Q: The target is SUS1, a eukaryotic transcription and mRNA export factor.

Its sequence: MDDAEKHQCKIVIDEKLVRTGEKDKLKEYLRLRLVESGWRDKLKAHCKEVVKAKGTSNASIDELIKEITPQARAMVPENIKAELHSRIRRFLNESET

The starting minibinder: MNLLLSSDGIMDKINEIIESIKDFFPIMVRIIVLIILIKKGAPGKKKLKKELKEAKKELKKLL

In silico complex, binder last:
Amino acid sequence: MDDAEKHQCKIVIDEKLVRTGEKDKLKEYLRLRLVESGWRDKLKAHCKEVVKAKGTSNASIDELIKEITPQARAMVPENIKAELHSRIRRFLNESET
Amino acid sequence: MNLLLSSDGIMDKINEIIESIKDFFPIMVRIIVLIILIKKGAPGKKKLKKELKEAKKELKKLL
Repeated sequence: MDDAEKHQCKIVIDEKLVRTGEKDKLKEYLRLRLVESGWRDKLKAHCKEVVKAKGTSNASIDELIKEITPQARAMVPENIKAELHSRIRRFLNESET
Repeated sequence: MNLLLSSDGIMDKINEIIESIKDFFPIMVRIIVLIILIKKGAPGKKKLKKELKEAKKELKKLL
């Protein structure tokens, strides 16, 4: 599947998720599970470490966010990511017919 | 849809959609970083507080 086909497939899947309200349900699920897991506290600790390492006078906020955001996403527990993946796959299979 | 579209390309699209569901992550990072910088007395406190207020508004739109 080339890049153009991947992009069009993403648009179709995203439209189905938004139109049916499933995307909102997935967002709510993610929010609740992240609160349950203590993700925010772990992220706060990491942010403090990065700010300490870079100092307050020379760091651009946008640079800090760009550096930290990939780690924030990586801190999401793998079982939560797997459940999101499973829910989307199941939703698409059920909506195909 | 026929059986031939179960390729890695569809899995890659599902992964991209999962990442888009997480579009609140940079806003959360921004809020946390701004609070830390304000507490540590970083230069430009007035600008930092303004950015914090705007980031909190953006988070409310996502939730």

What is the site like?

A: It is a mostly helical surface where hydrophobic side chains lie among many lysines and arginines. All structures and binding outcomes here are computed predictions, with no experimental measurement behind them. Each candidate is made from the incumbent, the best design so far, and compared with it.

Q: What do the binder mutations Ile21Trp and Asp23Trp do together?

A: Ile21, in the loop between the binder's first two helices, touches target Lys27 and Leu30, while Asp23 has no lasting partner. The pair is predicted to be harmless, and the incumbent stays. Trp21 meets target Leu30 and Leu84 and Trp23 finds nothing steady, so the extra bulk seems only to trade contacts.

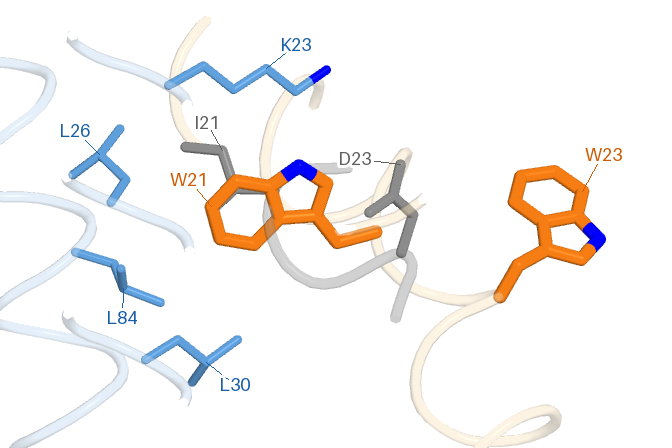
Ile21Trp and Asp23Trp with target Leu30 and Leu84, showing old side chains in gray, new ones in orange and target residues in blue. In every panel, a dashed line is a polar contact in that particular model; the text counts only contacts that most of the models share.

Q: What about Lys40Met?

A: Lys40, in the second helix, rests against target Val51 and Thr56. The candidate is level by the score and is not kept. Methionine touches the same residues, suggesting that this contact does not depend on charge.

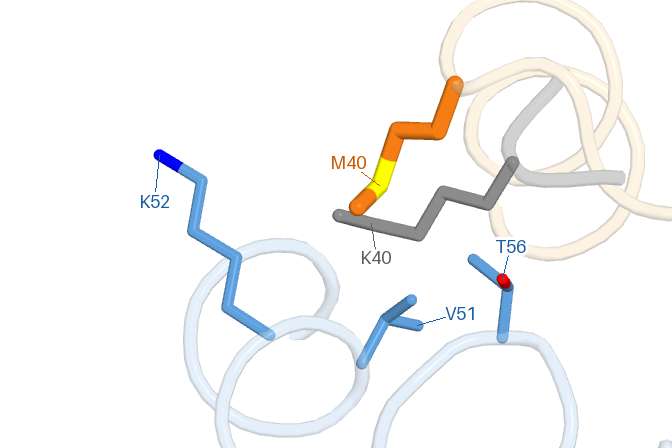
Lys40Met beside target Val51 and Thr56.

Q: How does Ile17Leu fare?

A: Ile17, in the first helix, only grazes the target's Leu17 and Ile88. The modelled interface improves, and this becomes the incumbent. The new leucine reaches target Leu26, while binder Ile14, Ser20 and Phe24 gain contacts with target Lys81, Lys27 and Val35, respectively. Branching farther from the backbone may help the helix settle in this setting.

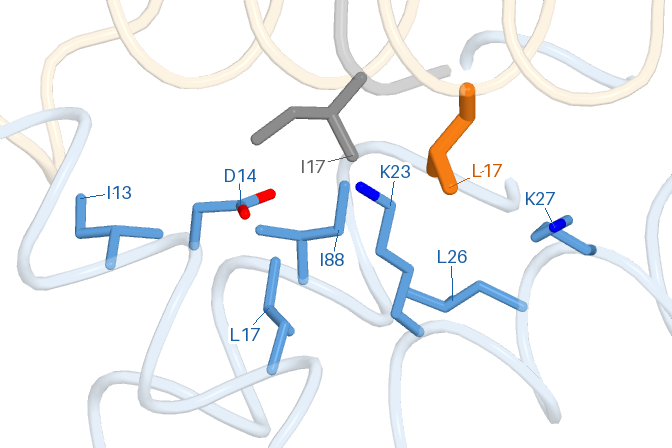
Ile17Leu among target Leu17, Leu26 and Ile88.

Q: And Ala42Tyr?

A: Ala42, in the loop after the second helix, brushes target Thr56. This candidate is inferior by the score and is dropped. Tyrosine lies against Thr56, but binder Glu19 loses its salt bridge to target Arg73, and the recent Ile14 and Ser20 contacts disappear. The local packing does not explain those distant losses.

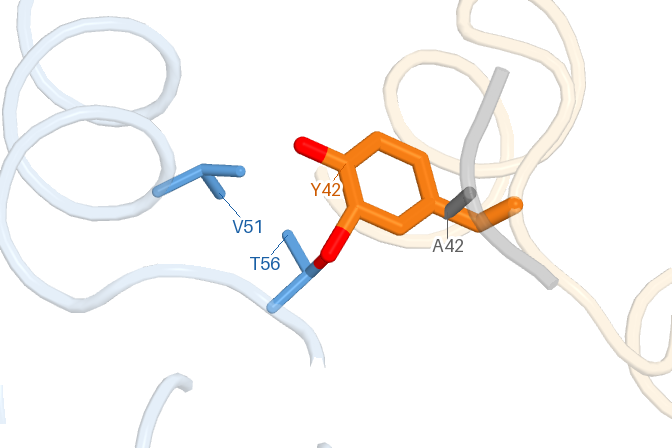
Ala42Tyr near target Val51 and Thr56.

Q: What happens with Ile21Asn?

A: In the incumbent, Ile21 lies against target Lys27, Leu30 and Arg31. The modelled interface improves greatly, and the mutation is carried forward. Asparagine still touches Lys27 and Arg31, hydrogen-bonds to Arg31 and, like binder Ile18, gains a backbone hydrogen bond with target Arg73. A compact polar residue probably suits a loop running between these arginines, since it can accept a hydrogen bond where isoleucine's side chain cannot.

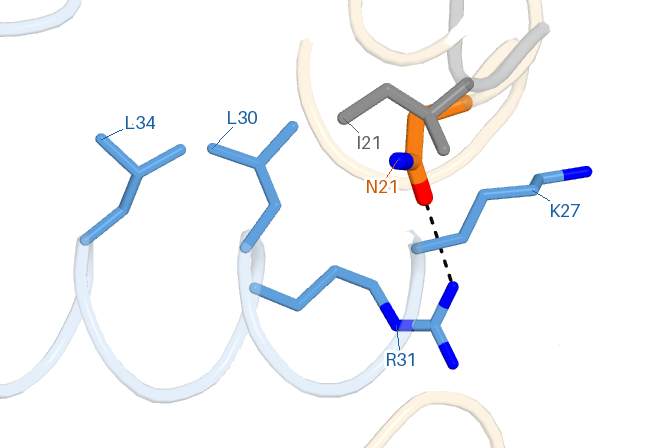
Ile21Asn with target Lys27, Leu30 and Arg31.

Q: What does Met1Trp do?

A: Met1, at the binder's amino terminus, touches target Val12. The mutation is predicted to be harmful and is left behind. Tryptophan sits on target Lys16 instead, perhaps a poor exchange for a hydrophobic partner.

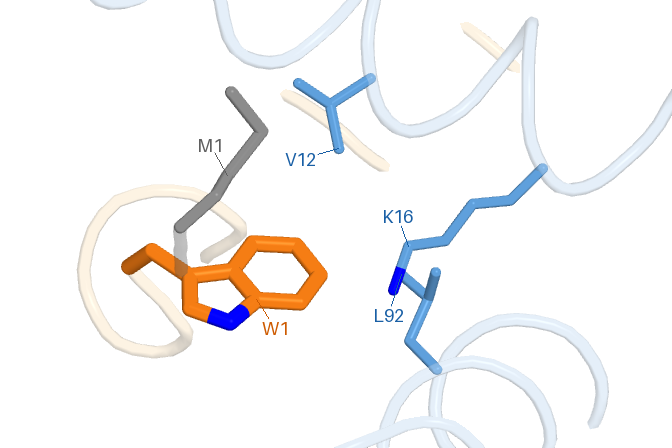
Met1Trp near target Val12 and Lys16.

Q: How about Leu4Phe with Leu17Pro?

A: Leu4, in the opening loop, makes a backbone hydrogen bond with target Glu96, and binder Leu17 touches target Lys23, Leu26 and Lys27. The candidate is far inferior by the score. Phe4 just skims the target's Met1, Pro17 meets target Leu26 and Ile88, and binder Ser7 and Ile10 lose their hold on target His85. Proline lacks the backbone NH that a helix relies on and plausibly distorts this one, though neither mutation is tested alone.

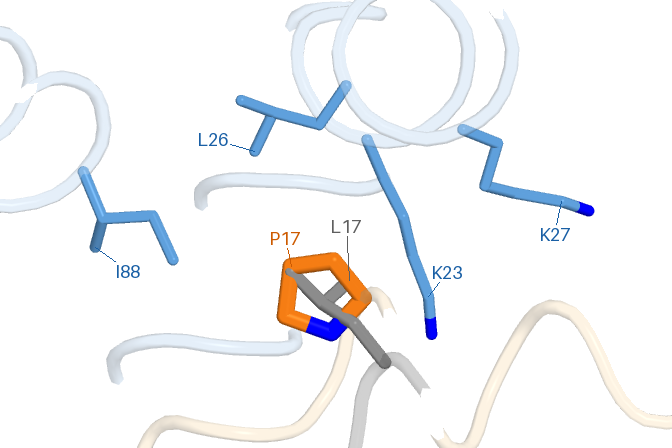
Leu17Pro among target Lys23, Leu26, Lys27 and Ile88.

Q: What comes of Phe25Ile?

A: Phe25, early in the second helix, nestles among target Leu34, Trp39, Ala72, Arg73 and Val76. The modelled interface deteriorates sharply. Isoleucine keeps the other partners but falls short of Val76, and the salt bridge from binder Glu19 to target Arg73 goes. The pocket appears to need the ring's reach.

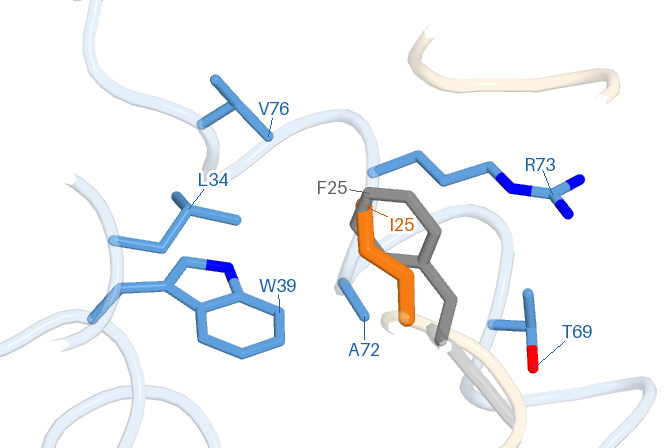
Phe25Ile with target Leu34, Trp39, Arg73 and Val76.

Q: And Leu63Gln?

A: Leu63, the binder's carboxy-terminal residue, leans on target Arg31 and Val35. Replacing it is predicted to be very harmful. Glutamine makes no stable contact, and binder Asn21 stops packing against Arg31. The leucine may cover a nonpolar patch while steadying that arginine.

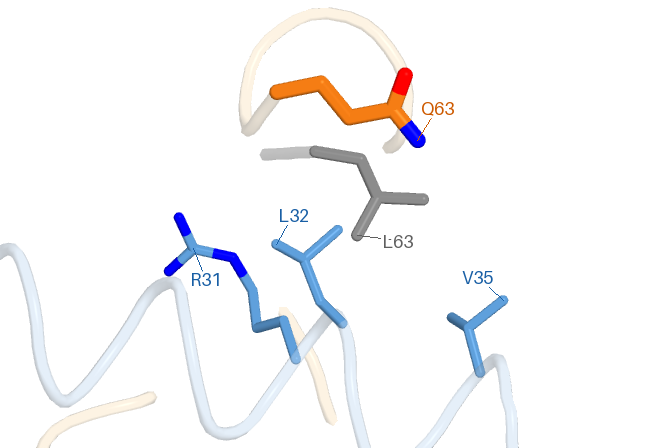
Leu63Gln beside target Arg31 and Val35.

Q: What about Lys13Ile together with Ile14Val?

A: Both are in the first helix. Lys13 forms a salt bridge with target Asp14, and binder Ile14 touches target Lys81, Leu84 and His85. Superior by the score, this candidate becomes the incumbent. The new isoleucine contacts the target's Ile13 and Ile88, the valine keeps its predecessor's partners, and binder Leu3 gains target Val12 and Ile13. Hydrophobic packing may be worth more here than the salt bridge, but the credit belongs to the pair.

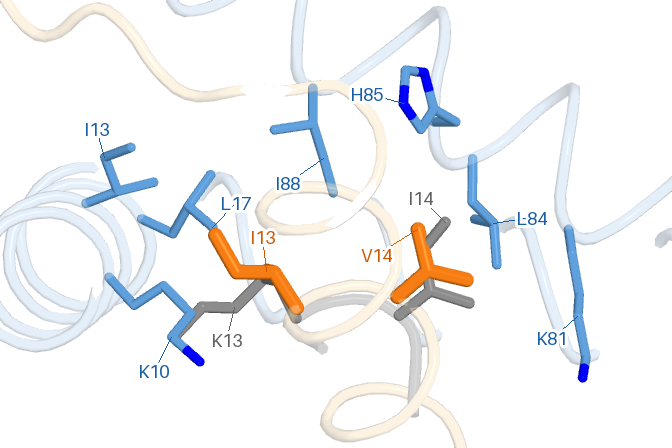
Lys13Ile and Ile14Val among target Ile13, Lys81, Leu84, His85 and Ile88.

Q: How do Met11Leu and Leu17Ile fare?

A: In the same helix, Met11 touches target Lys81 and His85, and binder Leu17 touches target Lys23, Leu26 and Lys27. By the score little changes, so the incumbent stands. Leu11 only grazes His85, while Ile17 holds Leu26 and Lys27. Isoleucine now reaches Leu26, unlike before, so leucine's earlier advantage may depend on its surroundings.

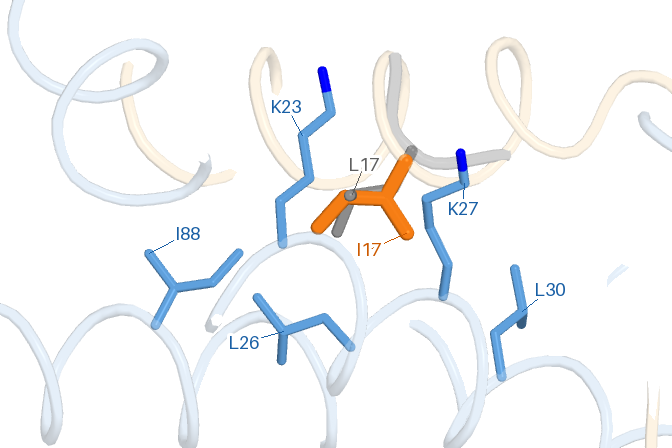
Leu17Ile with target Lys23, Leu26 and Lys27.

Q: What does Leu17Asp do?

A: It replaces that same leucine, which lies against target Lys23, Leu26 and Lys27. The modelled interface deteriorates severely. Aspartate makes a salt bridge with Lys23 but gives up Leu26 and Lys27 and sits near the target's negatively charged Asp14. Lost packing and repulsion probably outweigh the new ion pair.

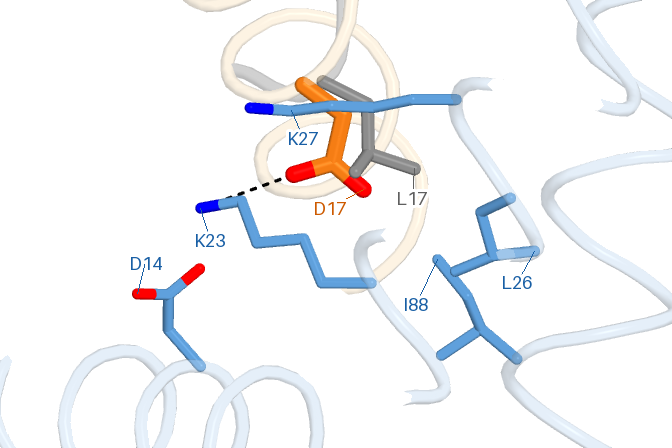
Leu17Asp near target Asp14, Lys23 and Leu26.

Q: And Met28Tyr with Ile36Arg?

A: Along the second helix, Met28 touches target Trp39 and Arg40, and Ile36 touches target Cys47, Lys48 and Val51. Together the mutations are predicted to be very harmful. The binder shifts position, with Tyr28 on target Lys44, Cys47 and Lys48, and Arg36 on target Thr56. The larger, more polar side chains may not fit the original arrangement, though their effects cannot be separated.

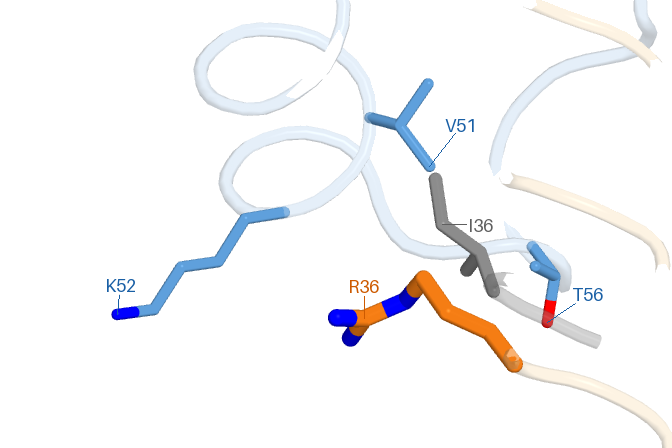
Ile36Arg near target Val51, Lys52 and Thr56.

Q: What does Phe25Ile do in the present incumbent?

A: The ring still sits among target Leu34, Trp39, Ala72, Arg73 and Val76. Once more the candidate is far inferior by the score. Isoleucine again misses Val76, and new backbone hydrogen bonds from binder Glu19 and Ser20 to Arg73 do not compensate. That strengthens the inference that filling this pocket matters.

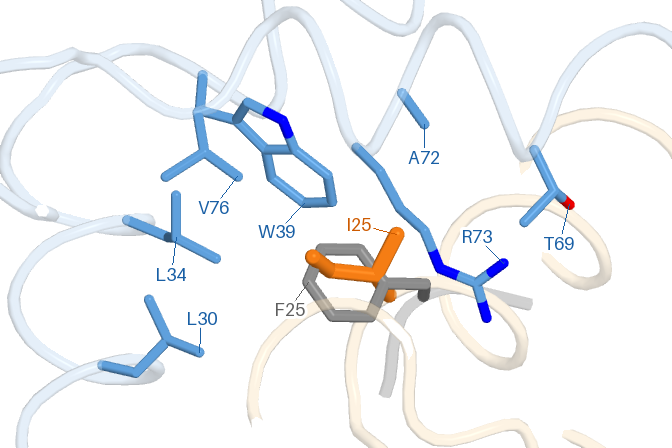
Phe25Ile among target Leu34, Trp39, Ala72 and Val76.

Q: What happens with Asn21Tyr and Phe24Val?

A: Asn21 touches target Lys27 and has hydrogen bonds with target Arg31 and Arg73. Phe24, in the second helix, contacts target Arg31, Leu34, Val35 and Trp39. The modelled interface deteriorates greatly. Tyr21 touches target Lys27 and Leu30 and bonds to the Lys27 backbone, but loses the arginines, and Val24 has no persistent contact. Either loss, or both, could be responsible.

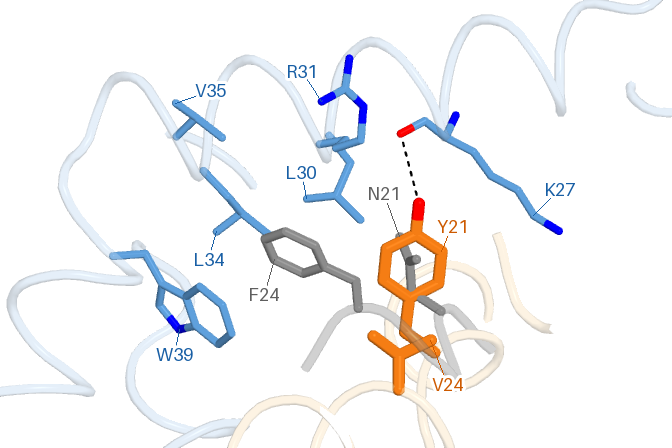
Asn21Tyr and Phe24Val with target Lys27, Arg31, Leu34 and Trp39.

Q: How about Arg30Pro?

A: Arg30, midway along the second helix, forms a salt bridge with target Asp62 and rests on target Ile65. The mutation is predicted to be strongly harmful. Proline retains Ile65 but cannot pair with Asp62, and it probably strains the helix as well.

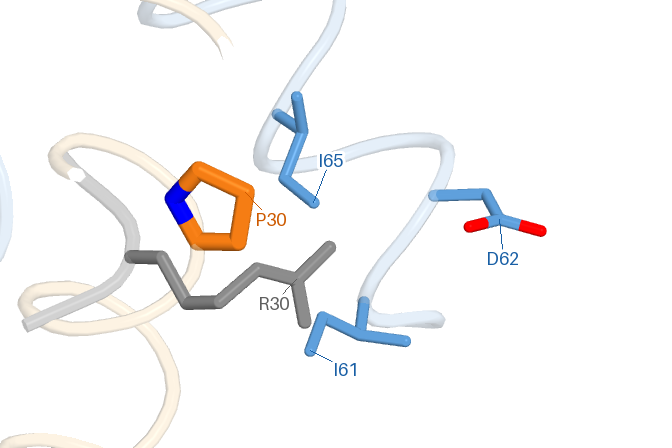
Arg30Pro beside target Asp62 and Ile65.

Q: And Val14Tyr?

A: Val14 fits against target Lys81, Leu84 and His85. By the score, the candidate is far inferior. Tyrosine keeps Lys81 and Leu84 but loses His85, and binder Leu3 and Leu5 come away from target Ile13. Since both isoleucine and valine are accommodated, the ring is probably too bulky here.

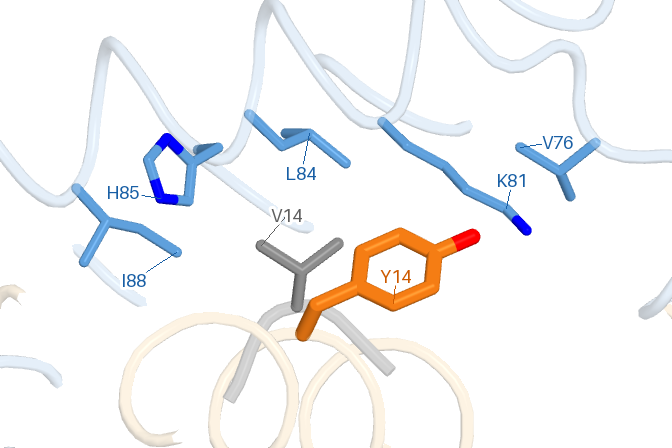
Val14Tyr among target Lys81, Leu84 and His85.

Q: Which design is best overall?

A: It is the incumbent carrying Lys13Ile, Ile14Val, Ile17Leu and Ile21Asn. It is far superior to the start by the score, and its interface is predicted with confidence.

Its sequence: MNLLLSSDGIMDIVNELIESNKDFFPIMVRIIVLIILIKKGAPGKKKLKKELKEAKKELKKLL

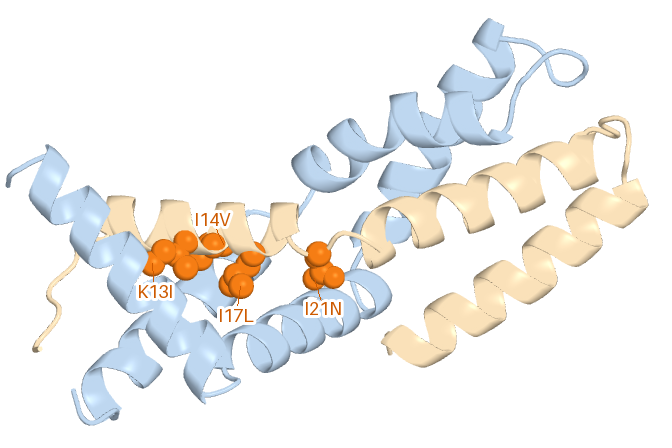
The whole final complex, with the target pale blue, the binder pale orange and side chains that differ from the start as orange spheres.

Q: What does this target want from a binder?

A: The predictions favor two helices with hydrophobic faces, joined by a loop with a small polar residue. On the first helix, they favor aliphatic side chains: Ile13 combined with Val14, and leucine, or in some settings isoleucine, at position 17 against target Leu26. In the loop, Asn21 gives the largest predicted gain, with hydrogen bonds to target Arg31 and Arg73.

On the second helix, the clearest preference is for Phe25, whose ring reaches target Val76. Arg30 opposite target Asp62 is favored over proline, and keeping Phe24, Met28 and Ile36 is supported, though only by paired mutations. Binder Val29, Ile32, Val33 and Leu37 complete that face but are not varied. At the tail, the predictions favor hydrophobic Leu63 against target Val35, while binder position 40 accepts either lysine or methionine.

They disfavor proline in the contacting helices, a negative charge at binder position 17, and large aromatic residues at positions 1, 14 and 42. A new salt bridge or hydrogen bond brings no predicted benefit in these candidates when it comes with the loss of well-fitted hydrophobic packing.